Q: What is the target?

A: It is a response regulator receiver protein from Alphaproteobacteria, possibly a single domain of it. The binder is a nanobody. Every structure and outcome here is predicted, and none is measured.

Q: Here is the target sequence: MSSDAPDRILIVEDEDNIALALSHVLKREGMEVSRATDGEAGLKAIRDTRPDLVLLDVMLPTMSGYEVCQAVRADRELAGIKILIMTARGNAMEQRKGLALGADGFIAKPFDLSKLLERTRALLAGEAESSNA

And here is the starting nanobody: QVQLVESGGGLVQAGGSLRLSCAASGITSIVPIMAWYRQDPGKQRALVARILDDGGAEYDDSVKGRFTISRDNAKNTVHLQMNSLKPEDTAVYYCNAIAYSSVRQYWGQGTQVTVSS

Backbone model:
Amino acid sequence: MSSDAPDRILIVEDEDNIALALSHVLKREGMEVSRATDGEAGLKAIRDTRPDLVLLDVMLPTMSGYEVCQAVRADRELAGIKILIMTARGNAMEQRKGLALGADGFIAKPFDLSKLLERTRALLAGEAESSNA
Amino acid sequence: QVQLVESGGGLVQAGGSLRLSCAASGITSIVPIMAWYRQDPGKQRALVARILDDGGAEYDDSVKGRFTISRDNAKNTVHLQMNSLKPEDTAVYYCNAIAYSSVRQYWGQGTQVTVSS
């Protein structure tokens, strides 16, 4: 694990324009970004590439983001991967569900890109802290 | 409040040209994507072209080489230069933007383009 390598972000989002916007701004911040368009493809990409952080939409074809999160946390080799859930329903019930399934964070749509970037960096920085080493 | 206002549509003969313009107001931040979509009667809106704030552009295959998308970031304005127009280009064209502040899509009211044979 090299501190010189860019952080690797996987976006799991089925709407092309949203995924393009997220990818564009994350790449501008120096991150390495890839995308999956549905839950099953997302889970396969997580297993195959082991990203540092997953931006995970809830409403996805094939598998929901909650099912993806659950599968990742159930696999001991993947359980440390950071997951930020993106959801259209930002109420307390949705947050409790995401946290219960093991997500590291939650952001309600609509969100601005500056808040997304702040949240993303905070989750990634938590892995760099001495308590995580 | 975000508003997208299109202009430049109209009636033109086949082989002619039109330039569509769209001005976005109420946006105080980066607009990472601006785009043009078309809607044919009874069909869903389809992407025609989109452009990133760094100038990277993508086109539907049916318009490559004939249409050029461009933007003015200082004015939050996007344009579609439509050359060598064909009757099948007839549609309502909608301006689309993703605002930095909400990561959601905004749409104009549409402008009619009609290409007579």

Where do they meet?

A: The target offers a helical surface made of N17, I18, L20, A21, H24, V25, R28 and L113, bordered by loop residues E15, P110, F111 and D112. All three of the binder's CDR loops reach it. Numbering runs sequentially along each chain and follows no antibody scheme.

Q: Should the Q105N candidate bind worse than the starting design?

A: No, it should bind better, and it becomes the current lead. In CDR3, Q105 hydrogen-bonds to the target's E15 and N17. The shorter asparagine keeps only the bond to N17, and the binder's D54 stops touching target H24. These contacts don't explain the gain.

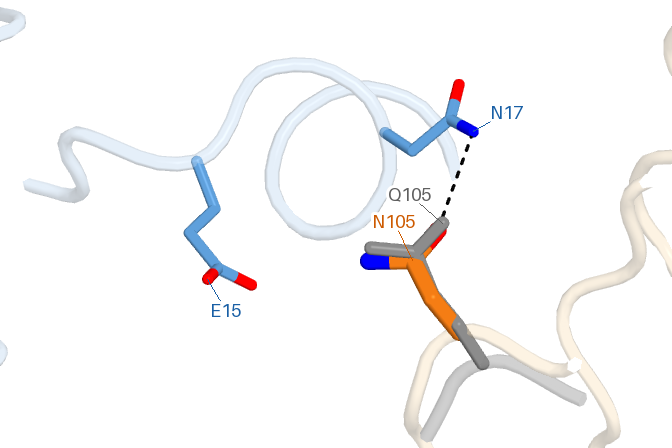
Q105N beside target E15 and N17, with the old side chain gray, the new one orange and target residues blue. Here and below, any dashes link polar atoms that lie close in one sampled model; the text goes by what most predictions agree on, which may be fewer bonds.

Q: How does Y100F change affinity?

A: It is predicted to lower it. In the current lead, CDR3's Y100 rests against target V25 and L113 and hydrogen-bonds to R28. Phenylalanine, lacking the hydroxyl, keeps the packing and a backbone hydrogen bond with L113, gains S114 and loses V25 and R28. Which change matters is unclear.

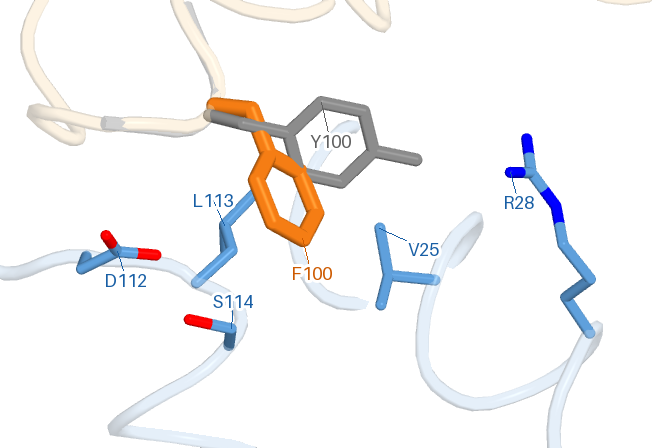
Y100F with target V25, R28, D112, L113 and S114.

Q: Would I98T/N105W make a stronger or weaker binder?

A: Far weaker, by the prediction. In CDR3, I98 lies against target N17 and A21, while N105 bonds to N17. The candidate cannot be placed reliably on the target. Lost hydrophobic surface or added bulk could be responsible.

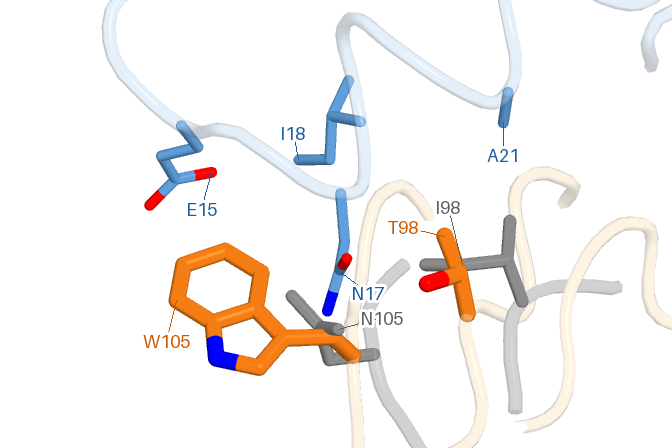
I98T/N105W with target E15, N17, I18 and A21.

Q: Should Y100A bind worse than the current lead?

A: No, it is expected to bind better, and the substitution is kept. Alanine gives up target V25 and R28 but retains the backbone bond and packing with L113, and the binder's I33 gains contact with target N17. Apparently this position needs neither a ring nor a bond to R28.

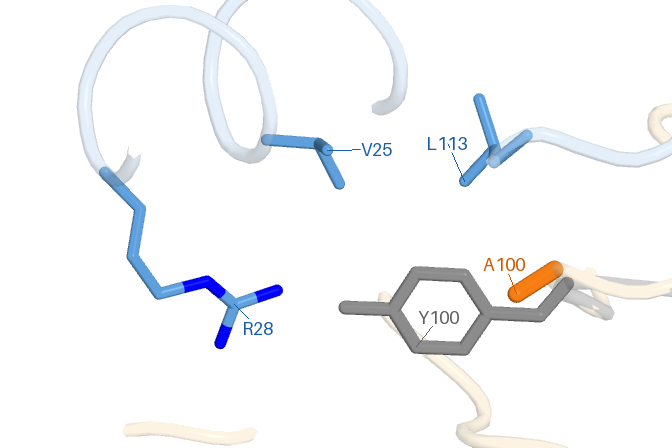
Y100A with target V25, R28 and L113.

Q: What does A99W do to affinity?

A: It lowers the predicted affinity sharply. A99 in CDR3 has no stable contact with the target, and tryptophan leaves no trustworthy model of the complex. The large ring may disturb the loop's own shape.

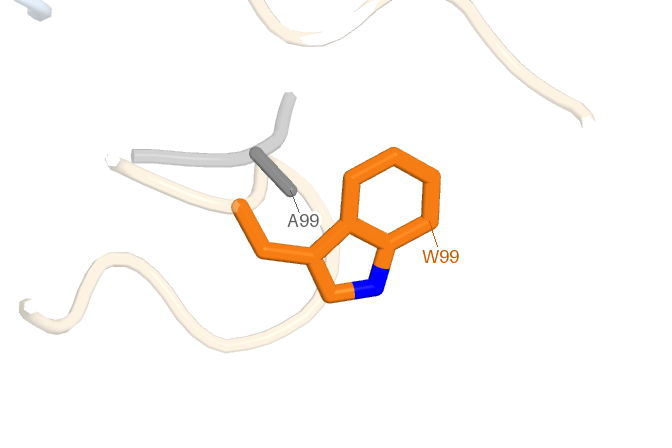
A99W, with no target residue near enough to draw.

Q: Would you call A100D/N105Q stronger or weaker?

A: Much weaker, as modelled. In the current lead, A100 holds target L113 and N105 now bonds to target E15. No dependable binding arrangement emerges for the candidate. A charge beside L113 may be costly, but the pair also undoes the earlier Q105N.

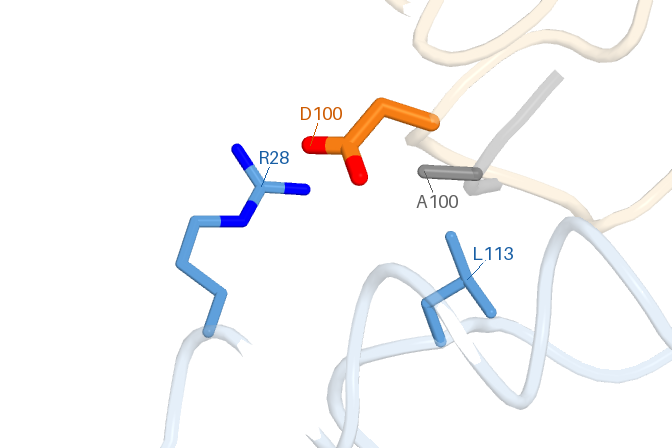
A100D with target R28 and L113.

Q: Is P32L/I33V expected to bind worse than the current lead?

A: No, it should bind better, and both substitutions carry forward. In CDR1, P32 only grazes target A21, H24 and L113, whereas leucine settles against A21, V25 and L113. V33 keeps isoleucine's contacts with target L20 and A21 but loses N17. Better filling of a hydrophobic patch is a plausible reason, though the two effects aren't separated here.

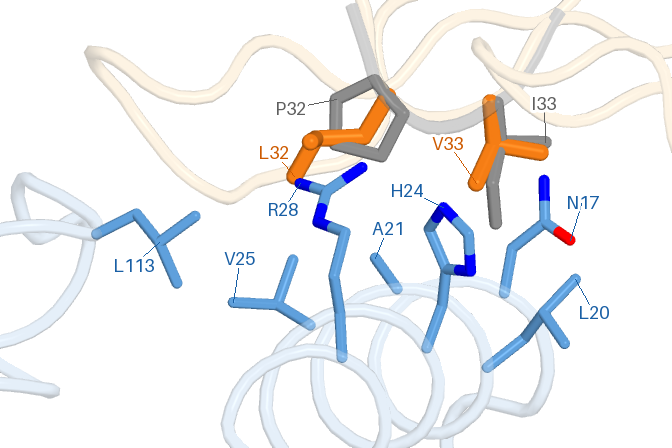
P32L/I33V with target N17, L20, A21, H24, V25, R28 and L113.

Q: How does V33H/D53H affect affinity?

A: Computed affinity falls steeply. V33 sits on target L20 and A21, while D53 in CDR2 hydrogen-bonds to target H24 and forms a salt bridge with R28. The candidate's placement is too uncertain to read. Histidines would put a polar ring on a nonpolar patch and remove the negative charge, and either could hurt.

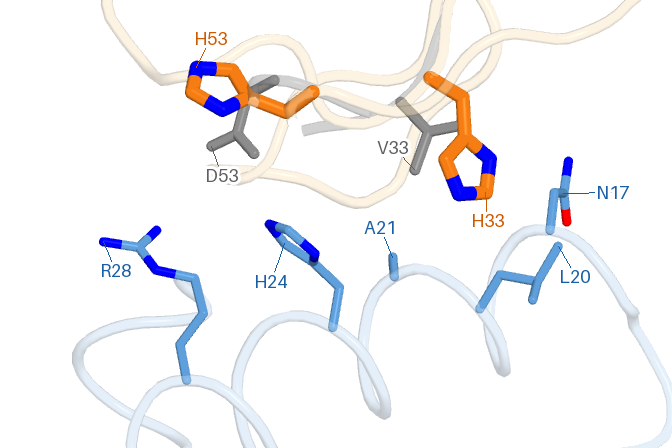
V33H/D53H with target N17, L20, A21, H24 and R28.

Q: Does S101W give a stronger or weaker binder?

A: A far weaker one is predicted. Serine and tryptophan at this CDR3 position both merely brush target F111 and D112, but the binder's neighbouring A100 loses its packing on target L113. The bulk may shift the loop while adding no grip.

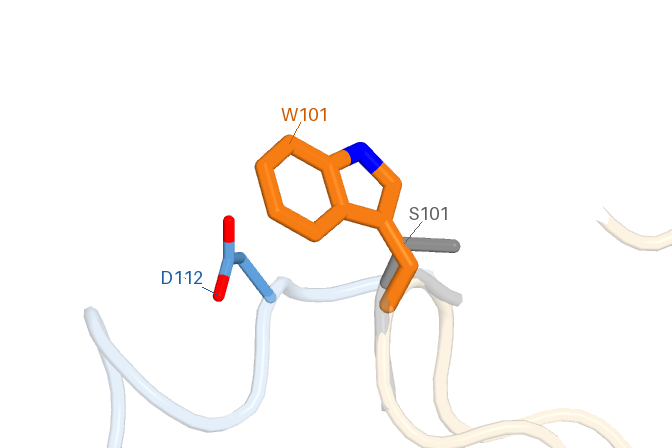
S101W with target D112.

Q: Should R104S bind worse than the current lead?

A: Yes, it is predicted to. R104 in CDR3 leans on target P110, while serine scarcely reaches P110 or I18. The loss of that packing may account for it.

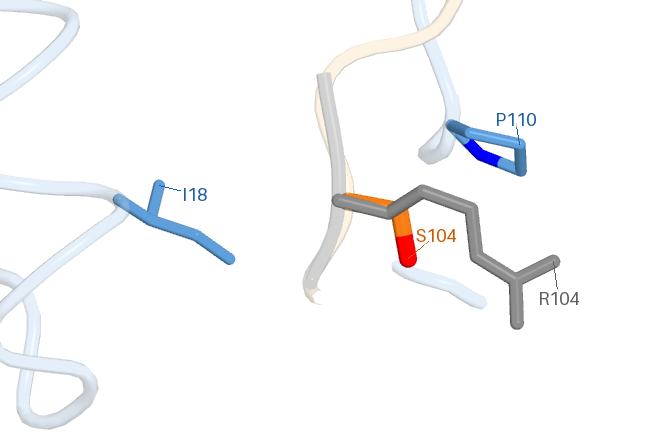
R104S with target I18 and P110.

Q: How does L32A change affinity?

A: A large drop is expected. Leucine spans target A21, V25 and L113, and alanine manages only a faint contact with A21. This single substitution suggests that leucine's hydrophobic reach matters greatly to the current lead.

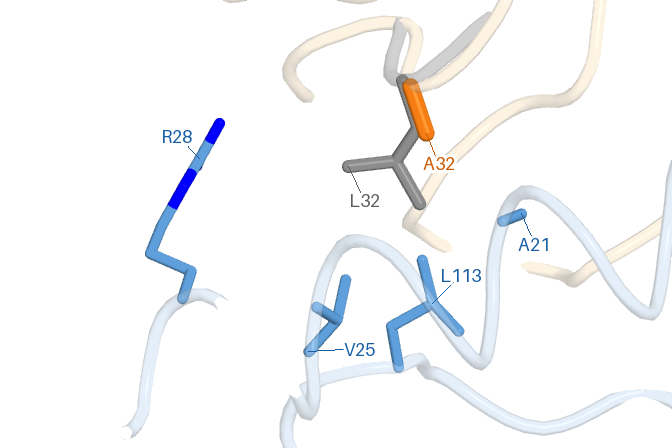
L32A with target A21, V25, R28 and L113.

Q: With R104L, is the binder stronger or weaker?

A: Weaker, according to the prediction. Leucine rests on target P110 as arginine does, so the contacts leave this unexplained. Since serine also falls short, arginine's length or charge may count.

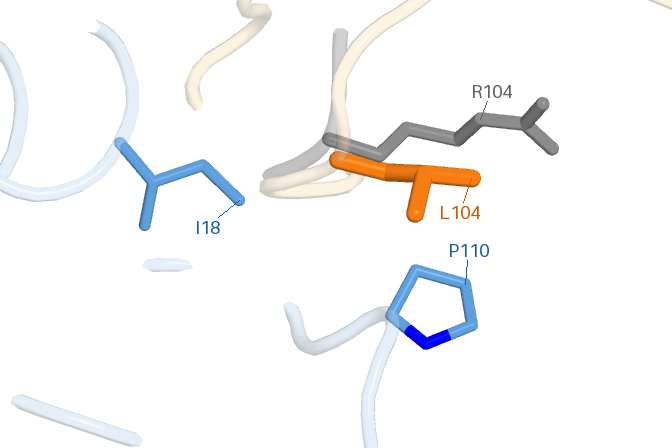
R104L with target I18 and P110.

Q: Would D53T/A100R bind worse than the current lead?

A: Yes, it is modelled as far worse. Threonine loses aspartate's links to target H24 and R28. R100 keeps the backbone bond and packing with target L113, but the binder's L32 loses L113 and its V103 loses target I18. Either substitution could contribute.

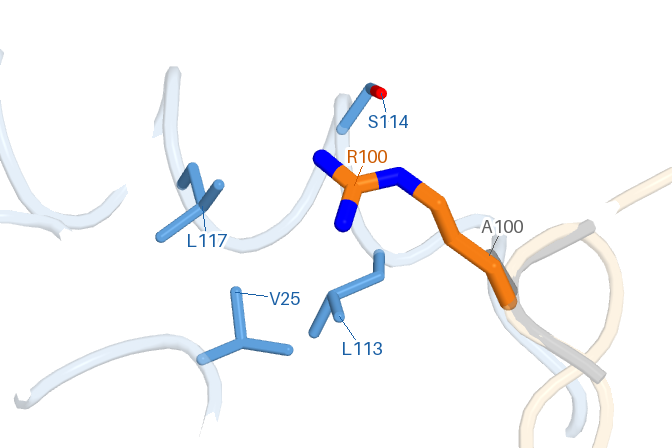
A100R with target V25, L113, S114 and L117.

Q: What happens to affinity with D53G?

A: It is predicted to fall greatly. Glycine has no side chain to bond with target H24 or pair with R28, and it makes no lasting contact. With position 53 changed alone, these polar links look like a major anchor, although added backbone flexibility may also play a part.

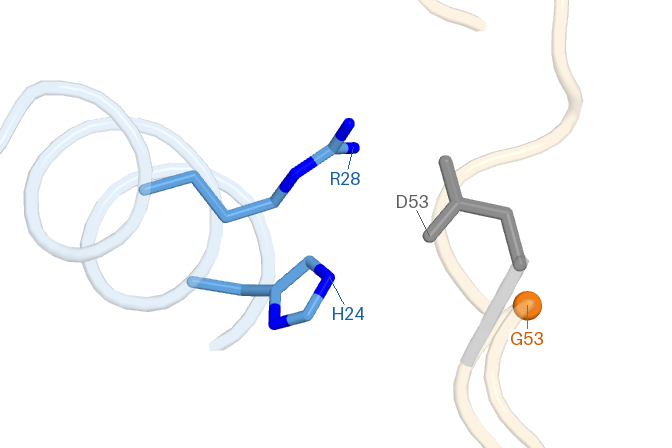
D53G with target H24 and R28.

Q: Is the N105E candidate stronger or weaker?

A: Weaker, as computed. In the current lead, N105 only skims target E15, N17 and I18. Glutamate hydrogen-bonds to N17 and packs against it, but brings its negative charge near E15. Repulsion probably outweighs the new contacts.

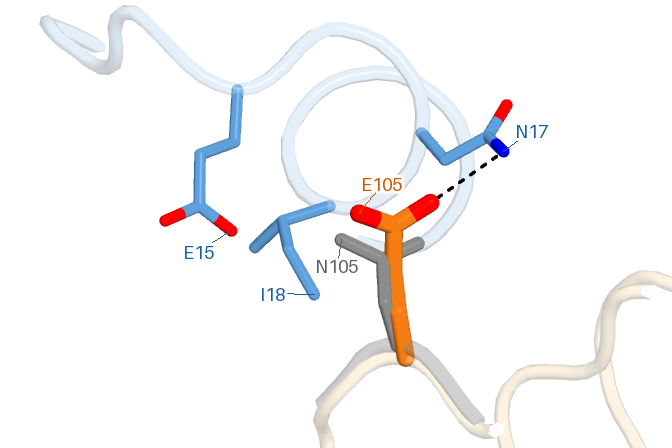
N105E with target E15, N17 and I18.

Q: Should L52N bind worse than the current lead?

A: Yes, that is the prediction. L52 in CDR2 covers target L20 and H24. Asparagine stays on H24 and hydrogen-bonds to it, but leaves L20. The binder's V33 also loses L20 and its L32 loses target A21, although N105 gains a bond to target N17 and packing on I18. The new contacts seem not to repay the lost hydrophobic cover.

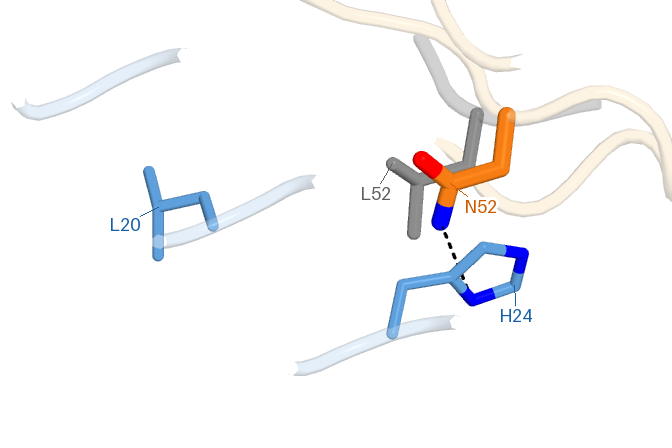
L52N with target L20 and H24.

Q: How does L32F alter affinity?

A: It lowers the modelled affinity by a wide margin. Phenylalanine keeps leucine's contacts with target V25 and L113 but loses A21. Taken with L32A, this suggests that the patch selects for shape as well as hydrophobicity.

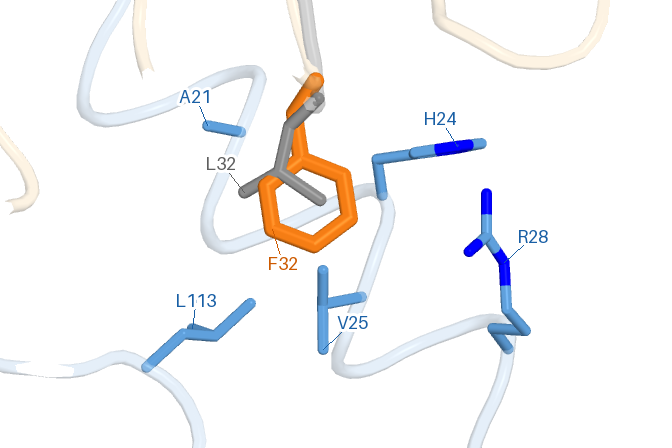
L32F with target A21, H24, V25, R28 and L113.

Q: Which design is best overall?

A: The one carrying P32L/I33V/Y100A/Q105N. It is predicted to bind far better than the start, and its interface is modelled with confidence. Its sequence is: QVQLVESGGGLVQAGGSLRLSCAASGITSIVLVMAWYRQDPGKQRALVARILDDGGAEYDDSVKGRFTISRDNAKNTVHLQMNSLKPEDTAVYYCNAIAASSVRNYWGQGTQVTVSS

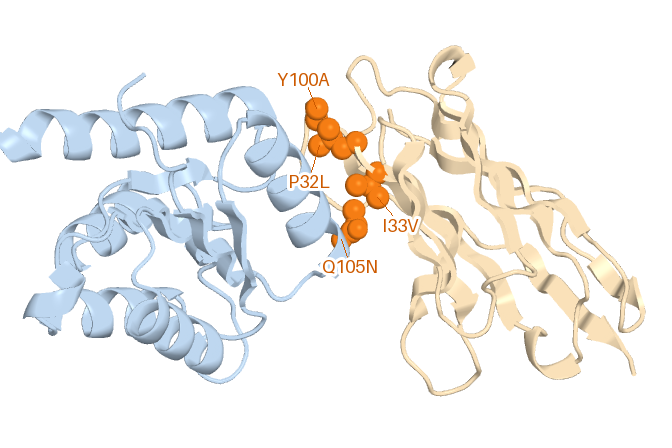
The final complex, with the target pale blue, the binder pale orange and side chains that differ from the start as orange spheres.

Q: What does this target want from a binder?

A: The predictions favor fitted aliphatic side chains over the target's L20, A21, V25 and L113. That means leucine at binder position 32, where alanine and phenylalanine both fare badly, with V33 beside it and leucine at 52. They also favor aspartate at 53, facing target H24 and R28.

In CDR3 they favor a small alanine at 100, whose backbone bonds to target L113, arginine at 104 against target P110, and a short, neutral asparagine at 105. The binder's N96 bonds to target N17, I98 covers target N17, I18 and A21, and V103 meets target I18, F111 and L113, though none of these three is varied alone.

The predictions argue against tryptophan at 99 or 101, a negative charge near target E15, removing the aspartate at 53, and trading the packing at 52 for a hydrogen bond.